The target was small ribosomal subunit protein bS6 from Parabacteroides distasonis.

Target sequence: MNNYETVFILTPVLSDAQMKEAVEKFTNLLKAQGAEIVNEENWGLRKLAYPIDKKTTGFYQLVEFKADPSVIATLELNFRRDERVIRFLTFRQDKYAAEYAAKRRNLKSSKETVKENN

Starting minibinder sequence: SEEDLLNPEQKKILKQAIEAAKEALKKSPGNPKAVIIQANFAAVRAKDVEKSKLIVRLALREAYKDDPELAAILIPIGQKRVEEYFKLQQ

This is the structural model for those sequences.
């Protein structure tokens, strides 16, 4: 089993309930394929890195999971078939890099004094 | 300069990656994962692993120009993510 991260973007025209249902579809798909969910992060509505089909925002969901490599093809096929998913990015993760990124995020509060330097 | 290694379309992608990284840094200054992810979404559009990695480096260096020590840590992480993305596409 390998460590993976997927970030998928849902169309901004979903209600909160519709967004939640879409996220649950993909996390349930992963579990049904034998994946172990390690972390889920709902980033909510965010600006897209580039415009897609005249949209400038989307709902971002990040999922970290452990899975057999064969699960990735199934996951991405289901992303492509779902009209609610406007983009996705999946990659194999180095476990230590993921933990380091989380550690750097937690250092935000200790950097408050640096942000006050003008 | 290294920007000269990019064709005109890749230069547009670089500009988008820089803007996305800066916006993510402004919105979530304590979350470098978000900054890297936004740069990655733009950069993989180059459809060339080496150009995408160059774009990630240039975008993160610009976004973190006031903290070059942190940029030096984050650039390899962002470039590795691009490498792993393209491996899955093969």
């Amino acid at each position: 089993m390998n460590n993976y991260e997927t970030v998928f973007i849902l169309t901004p025209v979903l209600s909160d309930a519709q967004m939640k249902e879409a996220v649950e579809k993909f996390t349930n798909l992963l579990k049904a394929q034998g994946a172990e969910i390690v972390n889920e992060e709902n980033w909510g509505l965010r600006k897209l890195a580039y415009p897609i089909d005249k949209k400038t925002t989307g709902f971002y969901q990040l999922v970290e999971f452990k899975a057999d490599p064969s699960v990735i093809a199934t996951l991405e096929l289901n992303f492509r078939r779902d009209e609610r998913v406007i983009r996705f990015l999946t990659f194999r993760q180095d476990k230590y890099a993921a933990e380091y990124a989380a550690k750097r995020r937690n250092l935000k509060s200790s950097k408050e004094t640096v942000k006050e330097n003008n | 300069s290294e920007e000269d290694l990019l064709n005109p379309e890749q230069k547009k992608i670089l500009k988008q990656a820089i803007e996305a990284a800066k916006e993510a840094l402004k919105k979530s200054p304590g979350n470098p994962k978000a900054v890297i992810i936004q740069a990655n979404f733009a950069a993989v559009r180059a459809k060339d692993v080496e150009k995408s990695k160059l774009i990630v480096r240039l975008a993160l260096r610009e976004a973190y120009k006031d903290d070059p020590e942190l940029a030096a840590i984050l650039i390899p992480i962002g470039q590795k993510r691009v490498e792993e993305y393209f491996k899955l596409q093969q």

All structures and effects of sequence changes were computed predictions rather than measurements.

The first step changed binder Gly30 to Glu, Lys33 to Gly and Arg81 to Val, and predicted binding suffered badly. Lys33 had formed salt bridges with target Glu41 and Glu64, and Arg81 with target Glu5. The variant could not be placed reliably, plausibly because those acidic residues had lost their partners.

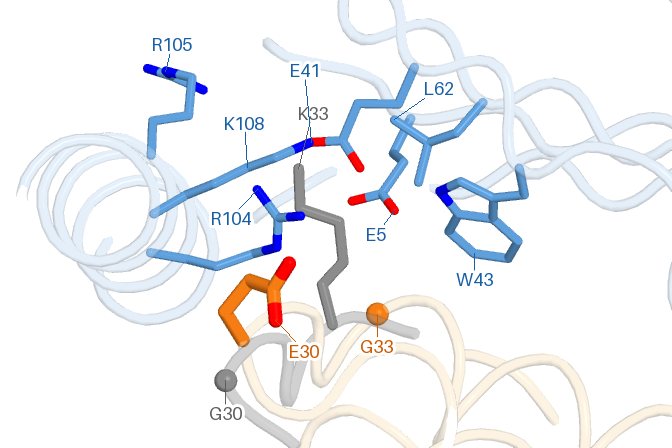
Binder Lys33 to Gly and Gly30 to Glu near target Glu41, Leu62 and Arg105, with old side chains gray, new ones orange and target residues blue. In every panel, a dashed line is a polar contact in that particular model; the text counts only contacts that most of the models share.

Predicted affinity following Gln16 to Glu, Ala34 to Glu and Arg81 to Lys turned out much higher. On the binder's second helix, Glu34 kept alanine's contact with target Trp43 and added a salt bridge to target Arg46, which gave up its hydrogen bond to binder Ser28. Lys81 preserved the contacts with target Glu5 and Phe91, while Glu16 stayed peripheral. The new charge pair was a likely contributor, though binder Asn40 and Tyr85 also gained packing against Phe91. This design became the baseline.

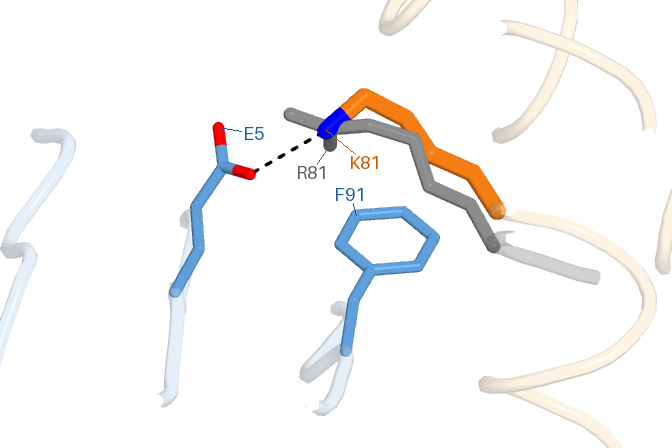
Binder Arg81 to Lys beside target Glu5 and Phe91.

Upon changing Lys33 to Gly, Gln38 to Asp and Lys81 to Val, the complex was predicted to form far less readily. Both lysines had made salt bridges, and Gln38 had hydrogen-bonded to target Tyr60 and the backbone of target Lys47. No dependable arrangement emerged, perhaps because so many polar links were disturbed together.

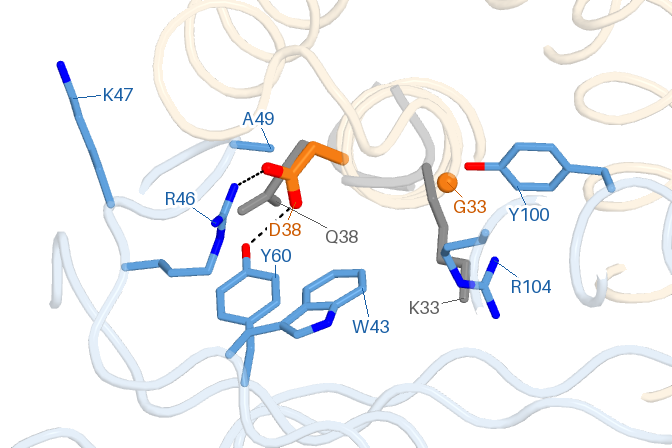
Binder Gln38 to Asp and Lys33 to Gly with target Trp43, Lys47 and Tyr60.

With Ala20 to Trp, Phe41 to Tyr and Lys80 to His swapped in, the design ended up a far weaker predicted binder. Phe41 had sat among target Val7, Ile9, Tyr60, Arg87, Phe88 and Leu89, a largely hydrophobic patch of sheet. Burying a hydroxyl there, or forcing tryptophan against target Ala49, could explain why the binder found no clear position.

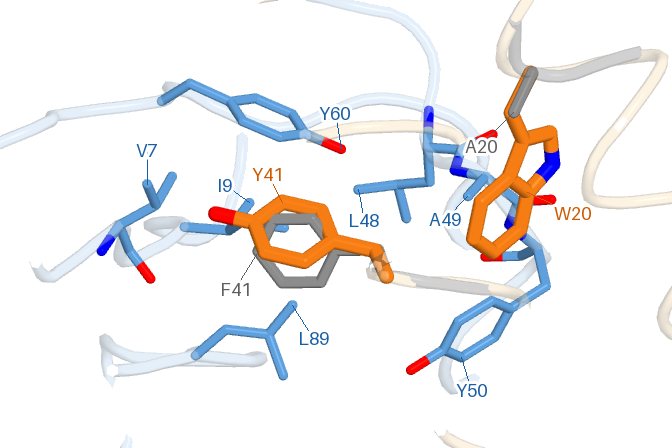
Binder Phe41 to Tyr and Ala20 to Trp, overlaid on the baseline pose, with target Val7, Ile9 and Ala49.

Changing Glu23 to Ile, Ile37 to Leu and Lys81 to Phe sharply lowered predicted affinity. Glu23 had rested against target Lys47, and Ile37 against target Val7 and Trp43. The new geometry was uncertain, but leucine's different branching may have fitted poorly, and phenylalanine could not replace the salt bridge to target Glu5.

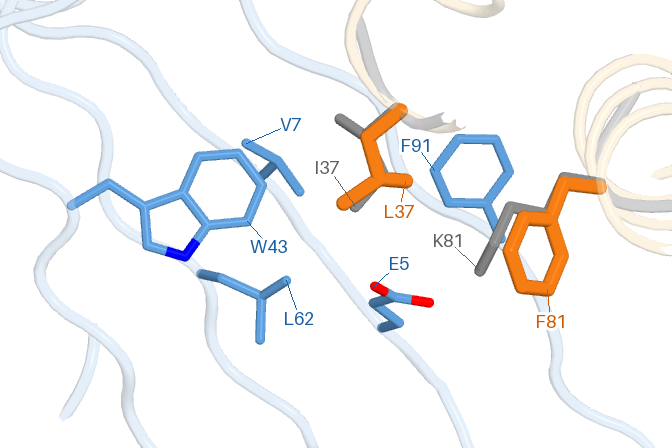
Binder Ile37 to Leu and Lys81 to Phe, overlaid on the baseline pose, with target Glu5, Trp43 and Phe91.

As for Lys33 to Gly, Ile37 to Met and Asp48 to Ser, predicted binding suffered heavily. Asp48, in a binder loop, had made no lasting contact, so suspicion fell on the loss of lysine's charge and on flexible methionine beside target Val7 and Trp43. No trustworthy complex was available to check either idea.

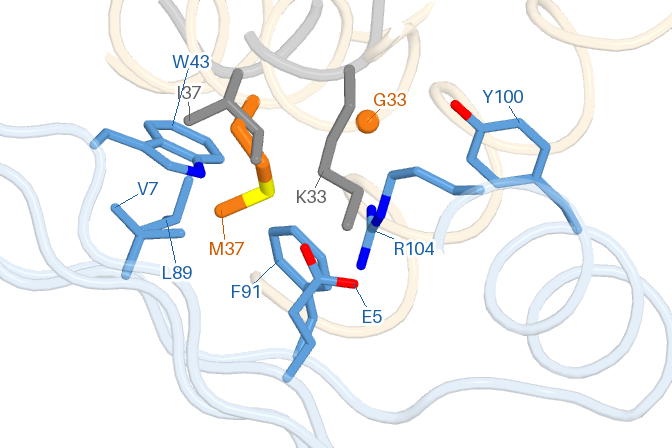
Binder Ile37 to Met and Lys33 to Gly with target Val7, Trp43 and Phe91.

Computed affinity following Glu34 to Asp, Ile37 to Met and Gln38 to Asn turned out far lower. Each change preserved chemical character, yet the binder's placement became unclear. The shorter side chains at 34 and 38 may have fallen short of target Arg46 and Tyr60, and methionine again remained a suspect.

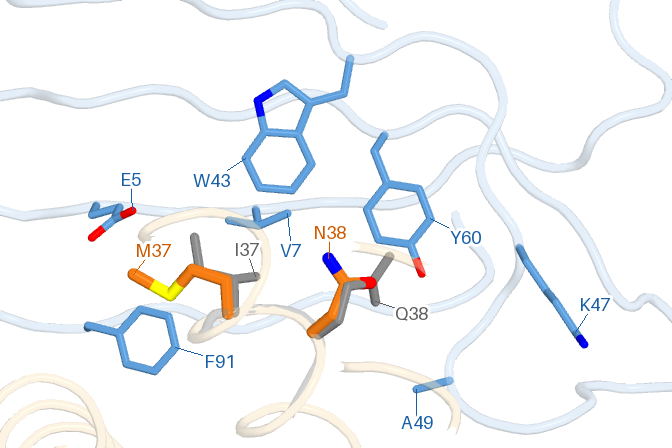
Binder Gln38 to Asn and Ile37 to Met, overlaid on the baseline pose, with target Trp43, Lys47 and Tyr60.

Upon changing Asn40 to Met, Val82 to Ile and Gln89 to Arg, the complex was predicted to form more readily. Met40 reached target Leu89 as well as Phe91, a greasy surface better suited to methionine than to an amide. On the fourth helix, Arg89 replaced an unengaged glutamine, forming a salt bridge with target Glu76 and a hydrogen bond to the backbone of target Thr90. Either could have helped, whereas Ile82 made no steady contact. All three changes entered the baseline.

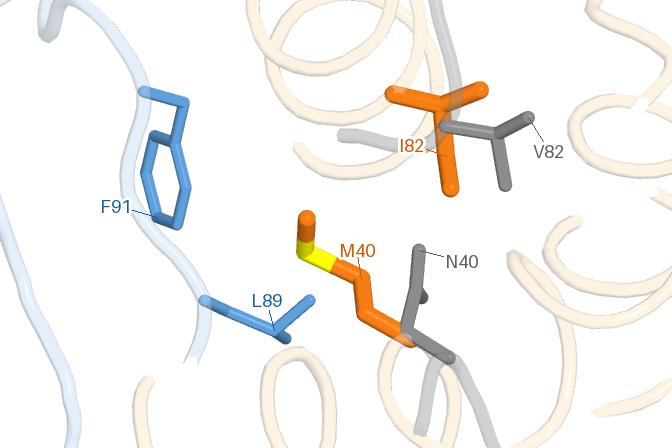
Binder Asn40 to Met and Val82 to Ile with target Leu89 and Phe91.

With Leu25 to Lys, Lys27 to Tyr and Gly30 to Asp swapped in, the design was expected to bind much like the baseline. Tyr27 still lay against target Arg46, and removing the like charge there brought no evident net benefit. Binder positions 25 and 30 stayed out of the interface. The baseline was kept.

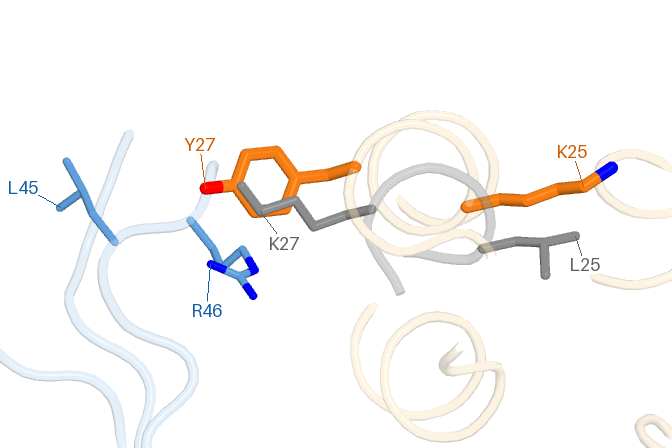
Binder Lys27 to Tyr and Leu25 to Lys with target Leu45 and Arg46.

Changing Ala20 to Ile, Ile37 to Asn and Phe41 to Asn greatly lowered predicted affinity. Ile37 and Phe41 had together covered the hydrophobic sheet around target Val7. Small polar amides probably could not replace that cover, and no convincing binding mode remained.

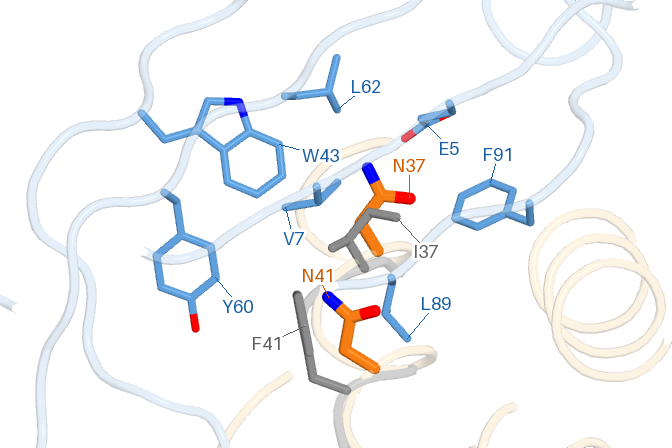
Binder Phe41 to Asn and Ile37 to Asn, overlaid on the baseline pose, with target Val7, Trp43 and Tyr60.

In the step combining Met40 to Leu, Phe41 to Ser and Leu74 to Phe, predicted binding suffered severely. Leu74 had made no steady contact, and leucine at 40 remained hydrophobic. Although the complex was poorly defined, the likeliest cause was serine leaving the ring's space by target Ile9 and Leu89 unfilled.

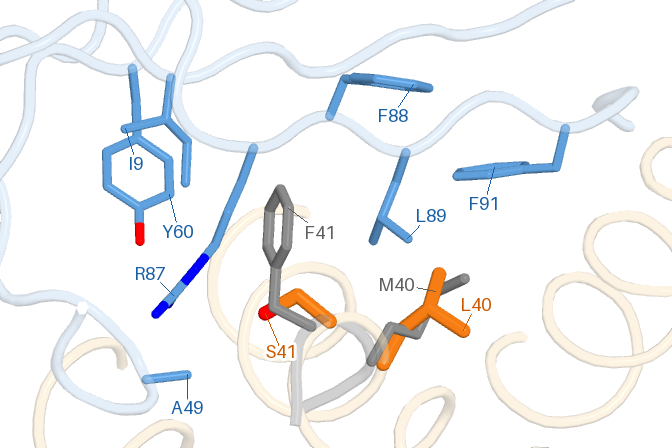
Binder Phe41 to Ser and Met40 to Leu, overlaid on the baseline pose, with target Ile9, Leu89 and Phe91.

Modelled affinity following Glu16 to Lys, Lys27 to Val and Ile37 to Thr turned out essentially unchanged. Lys16 and Val27 only grazed the target. Thr37 lost target Phe91 but held Val7 and Trp43, suggesting that the beta branching it shares with isoleucine mattered here. These changes were not carried forward.

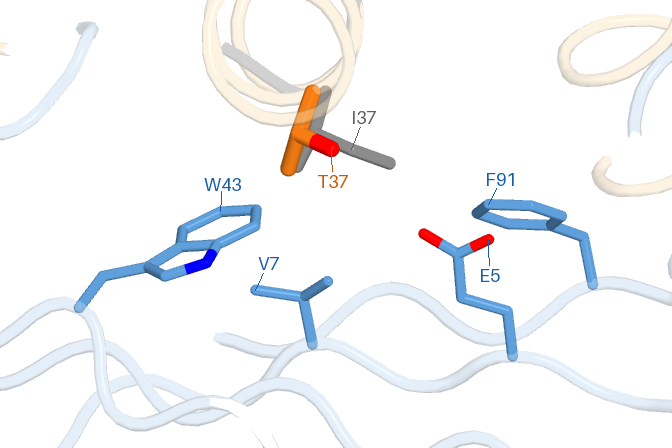
Binder Ile37 to Thr among target Val7, Trp43 and Phe91.

Upon changing Glu16 to Tyr, Gln38 to Ile and Glu69 to Gln, the complex was predicted to form about as readily. Ile38 gave up glutamine's hydrogen bonds but leaned on target Trp43 and Tyr60, while Tyr16 gained target Tyr50 and Pro51. Added packing may have offset the lost bonds, which Asp or Asn at 38 would be less able to do. The baseline stood.

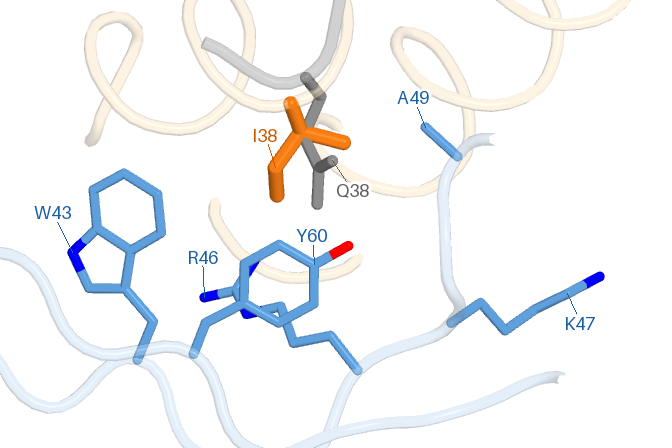
Binder Gln38 to Ile beside target Trp43, Lys47 and Tyr60.

With Glu16 to Tyr, Phe41 to Asn and Ile73 to Thr swapped in, the design ended up a much weaker predicted binder, with no settled position. Tyr16 had just been tolerated, which pointed toward the missing Phe41 ring or the loss of isoleucine against target Tyr100.

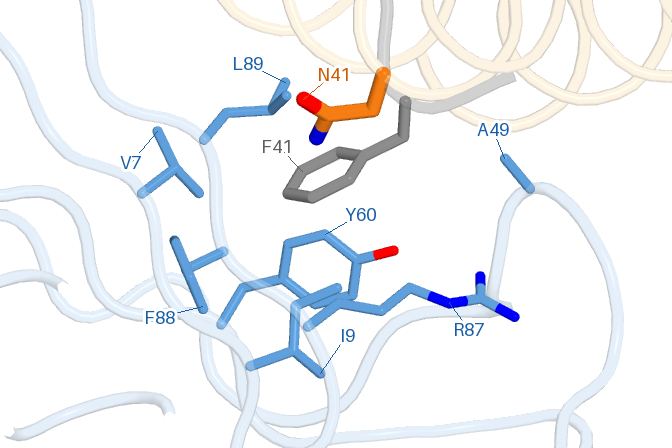
Binder Phe41 to Asn, overlaid on the baseline pose, with target Val7, Ile9 and Leu89.

Changing Phe41 to Trp, Ala42 to Tyr and Asp67 to Gln steeply lowered predicted affinity. Trp41 occupied the same patch but lost target Tyr60, while Tyr42 packed against target Ala49 and Tyr50 and hydrogen-bonded to the Ala49 backbone. Binder Ala20, Glu23 and Glu34 lost their packing on target Ala49, Lys47 and Arg46, respectively, suggesting that the added bulk pried that edge away.

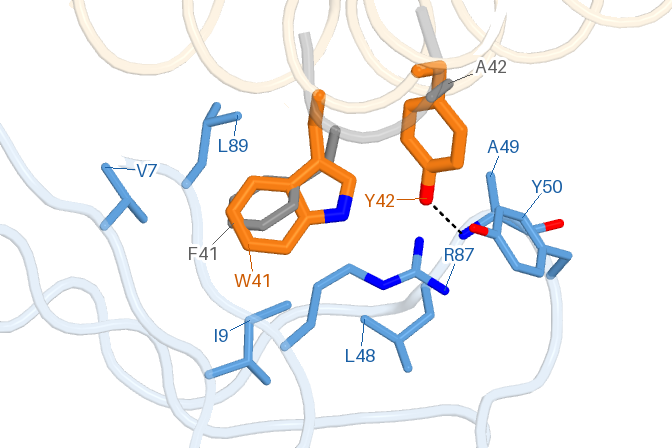
Binder Phe41 to Trp and Ala42 to Tyr with target Ile9, Ala49 and Tyr50.

As for Met40 to Leu, Ile73 to Phe and Lys81 to Val, predicted binding suffered. Leu40 lost target Phe91, Phe73 met target Leu107 instead of Tyr100, and Val81 kept Phe91 but lacked the salt bridge to target Glu5. The binder still docked, so valine at 81 probably did not by itself explain the larger drops in earlier steps.

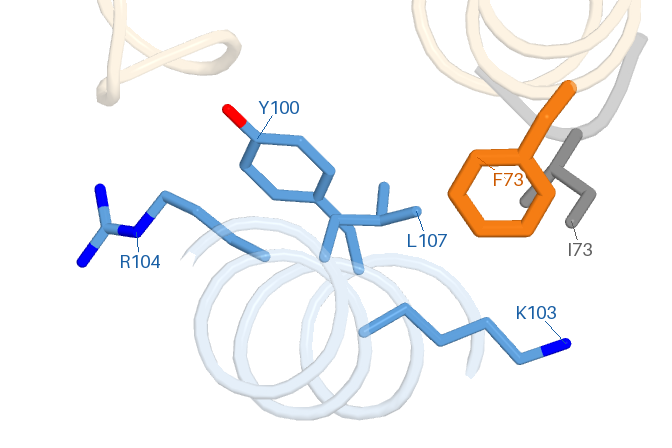
Binder Ile73 to Phe near target Tyr100 and Leu107.

Predicted affinity following Asn31 to Trp, Ile37 to Lys and Arg45 to Val turned out far lower. Asn31 had only brushed target Trp43, and Arg45 had lain against target Tyr50. No reliable structure emerged, but burying lysine's charge among target Val7, Trp43 and Phe91 was a plausible cause.

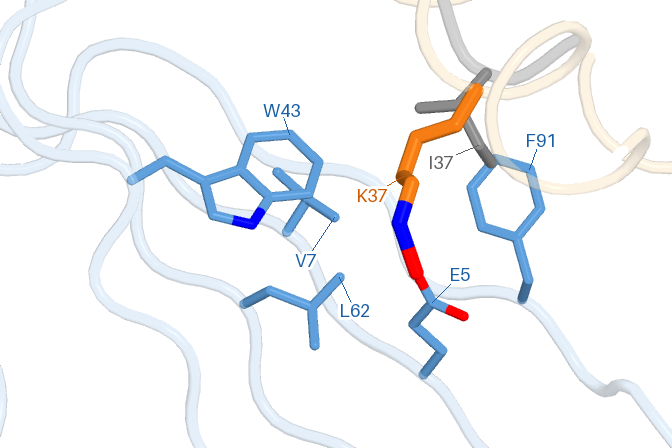
Binder Ile37 to Lys among target Val7, Trp43 and Phe91.

The best design combined Gln16 to Glu, Ala34 to Glu, Asn40 to Met, Arg81 to Lys, Val82 to Ile and Gln89 to Arg. Its interface was confidently modelled, and it was predicted to bind far better than the starting design.

Final sequence: SEEDLLNPEQKKILKEAIEAAKEALKKSPGNPKEVIIQAMFAAVRAKDVEKSKLIVRLALREAYKDDPELAAILIPIGQKKIEEYFKLRQ

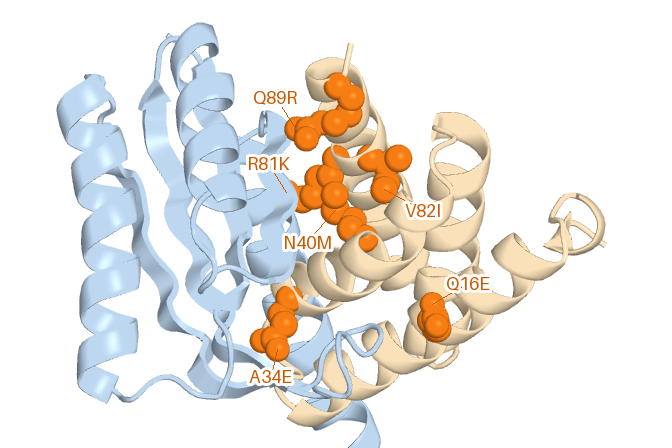
The whole final complex, with the target pale blue, the binder pale orange and side chains that differ from the start as orange spheres.

The predictions favored a closely fitted hydrophobic face on the binder's second helix, laid over the target's sheet: phenylalanine at 41, a beta-branched residue such as isoleucine at 37, and methionine at 40. Position 38 accepted hydrogen-bonding glutamine or, alongside Tyr16, isoleucine. Around that core they favored complementary charges, pairing binder Lys33 with target Glu41 and Glu64, binder Glu34 with target Arg46, binder Lys81 with target Glu5, and binder Arg89 with target Glu76. Binder positions 16 and 27 tolerated variety.

Disfavored designs replaced Phe41, even with another aromatic, put Leu, Met, Asn or Lys at 37, used shorter polar residues at 34 or 38, or removed the positive charge at 33 or 81. Because every step combined changes, each of these single-residue preferences remained an inference.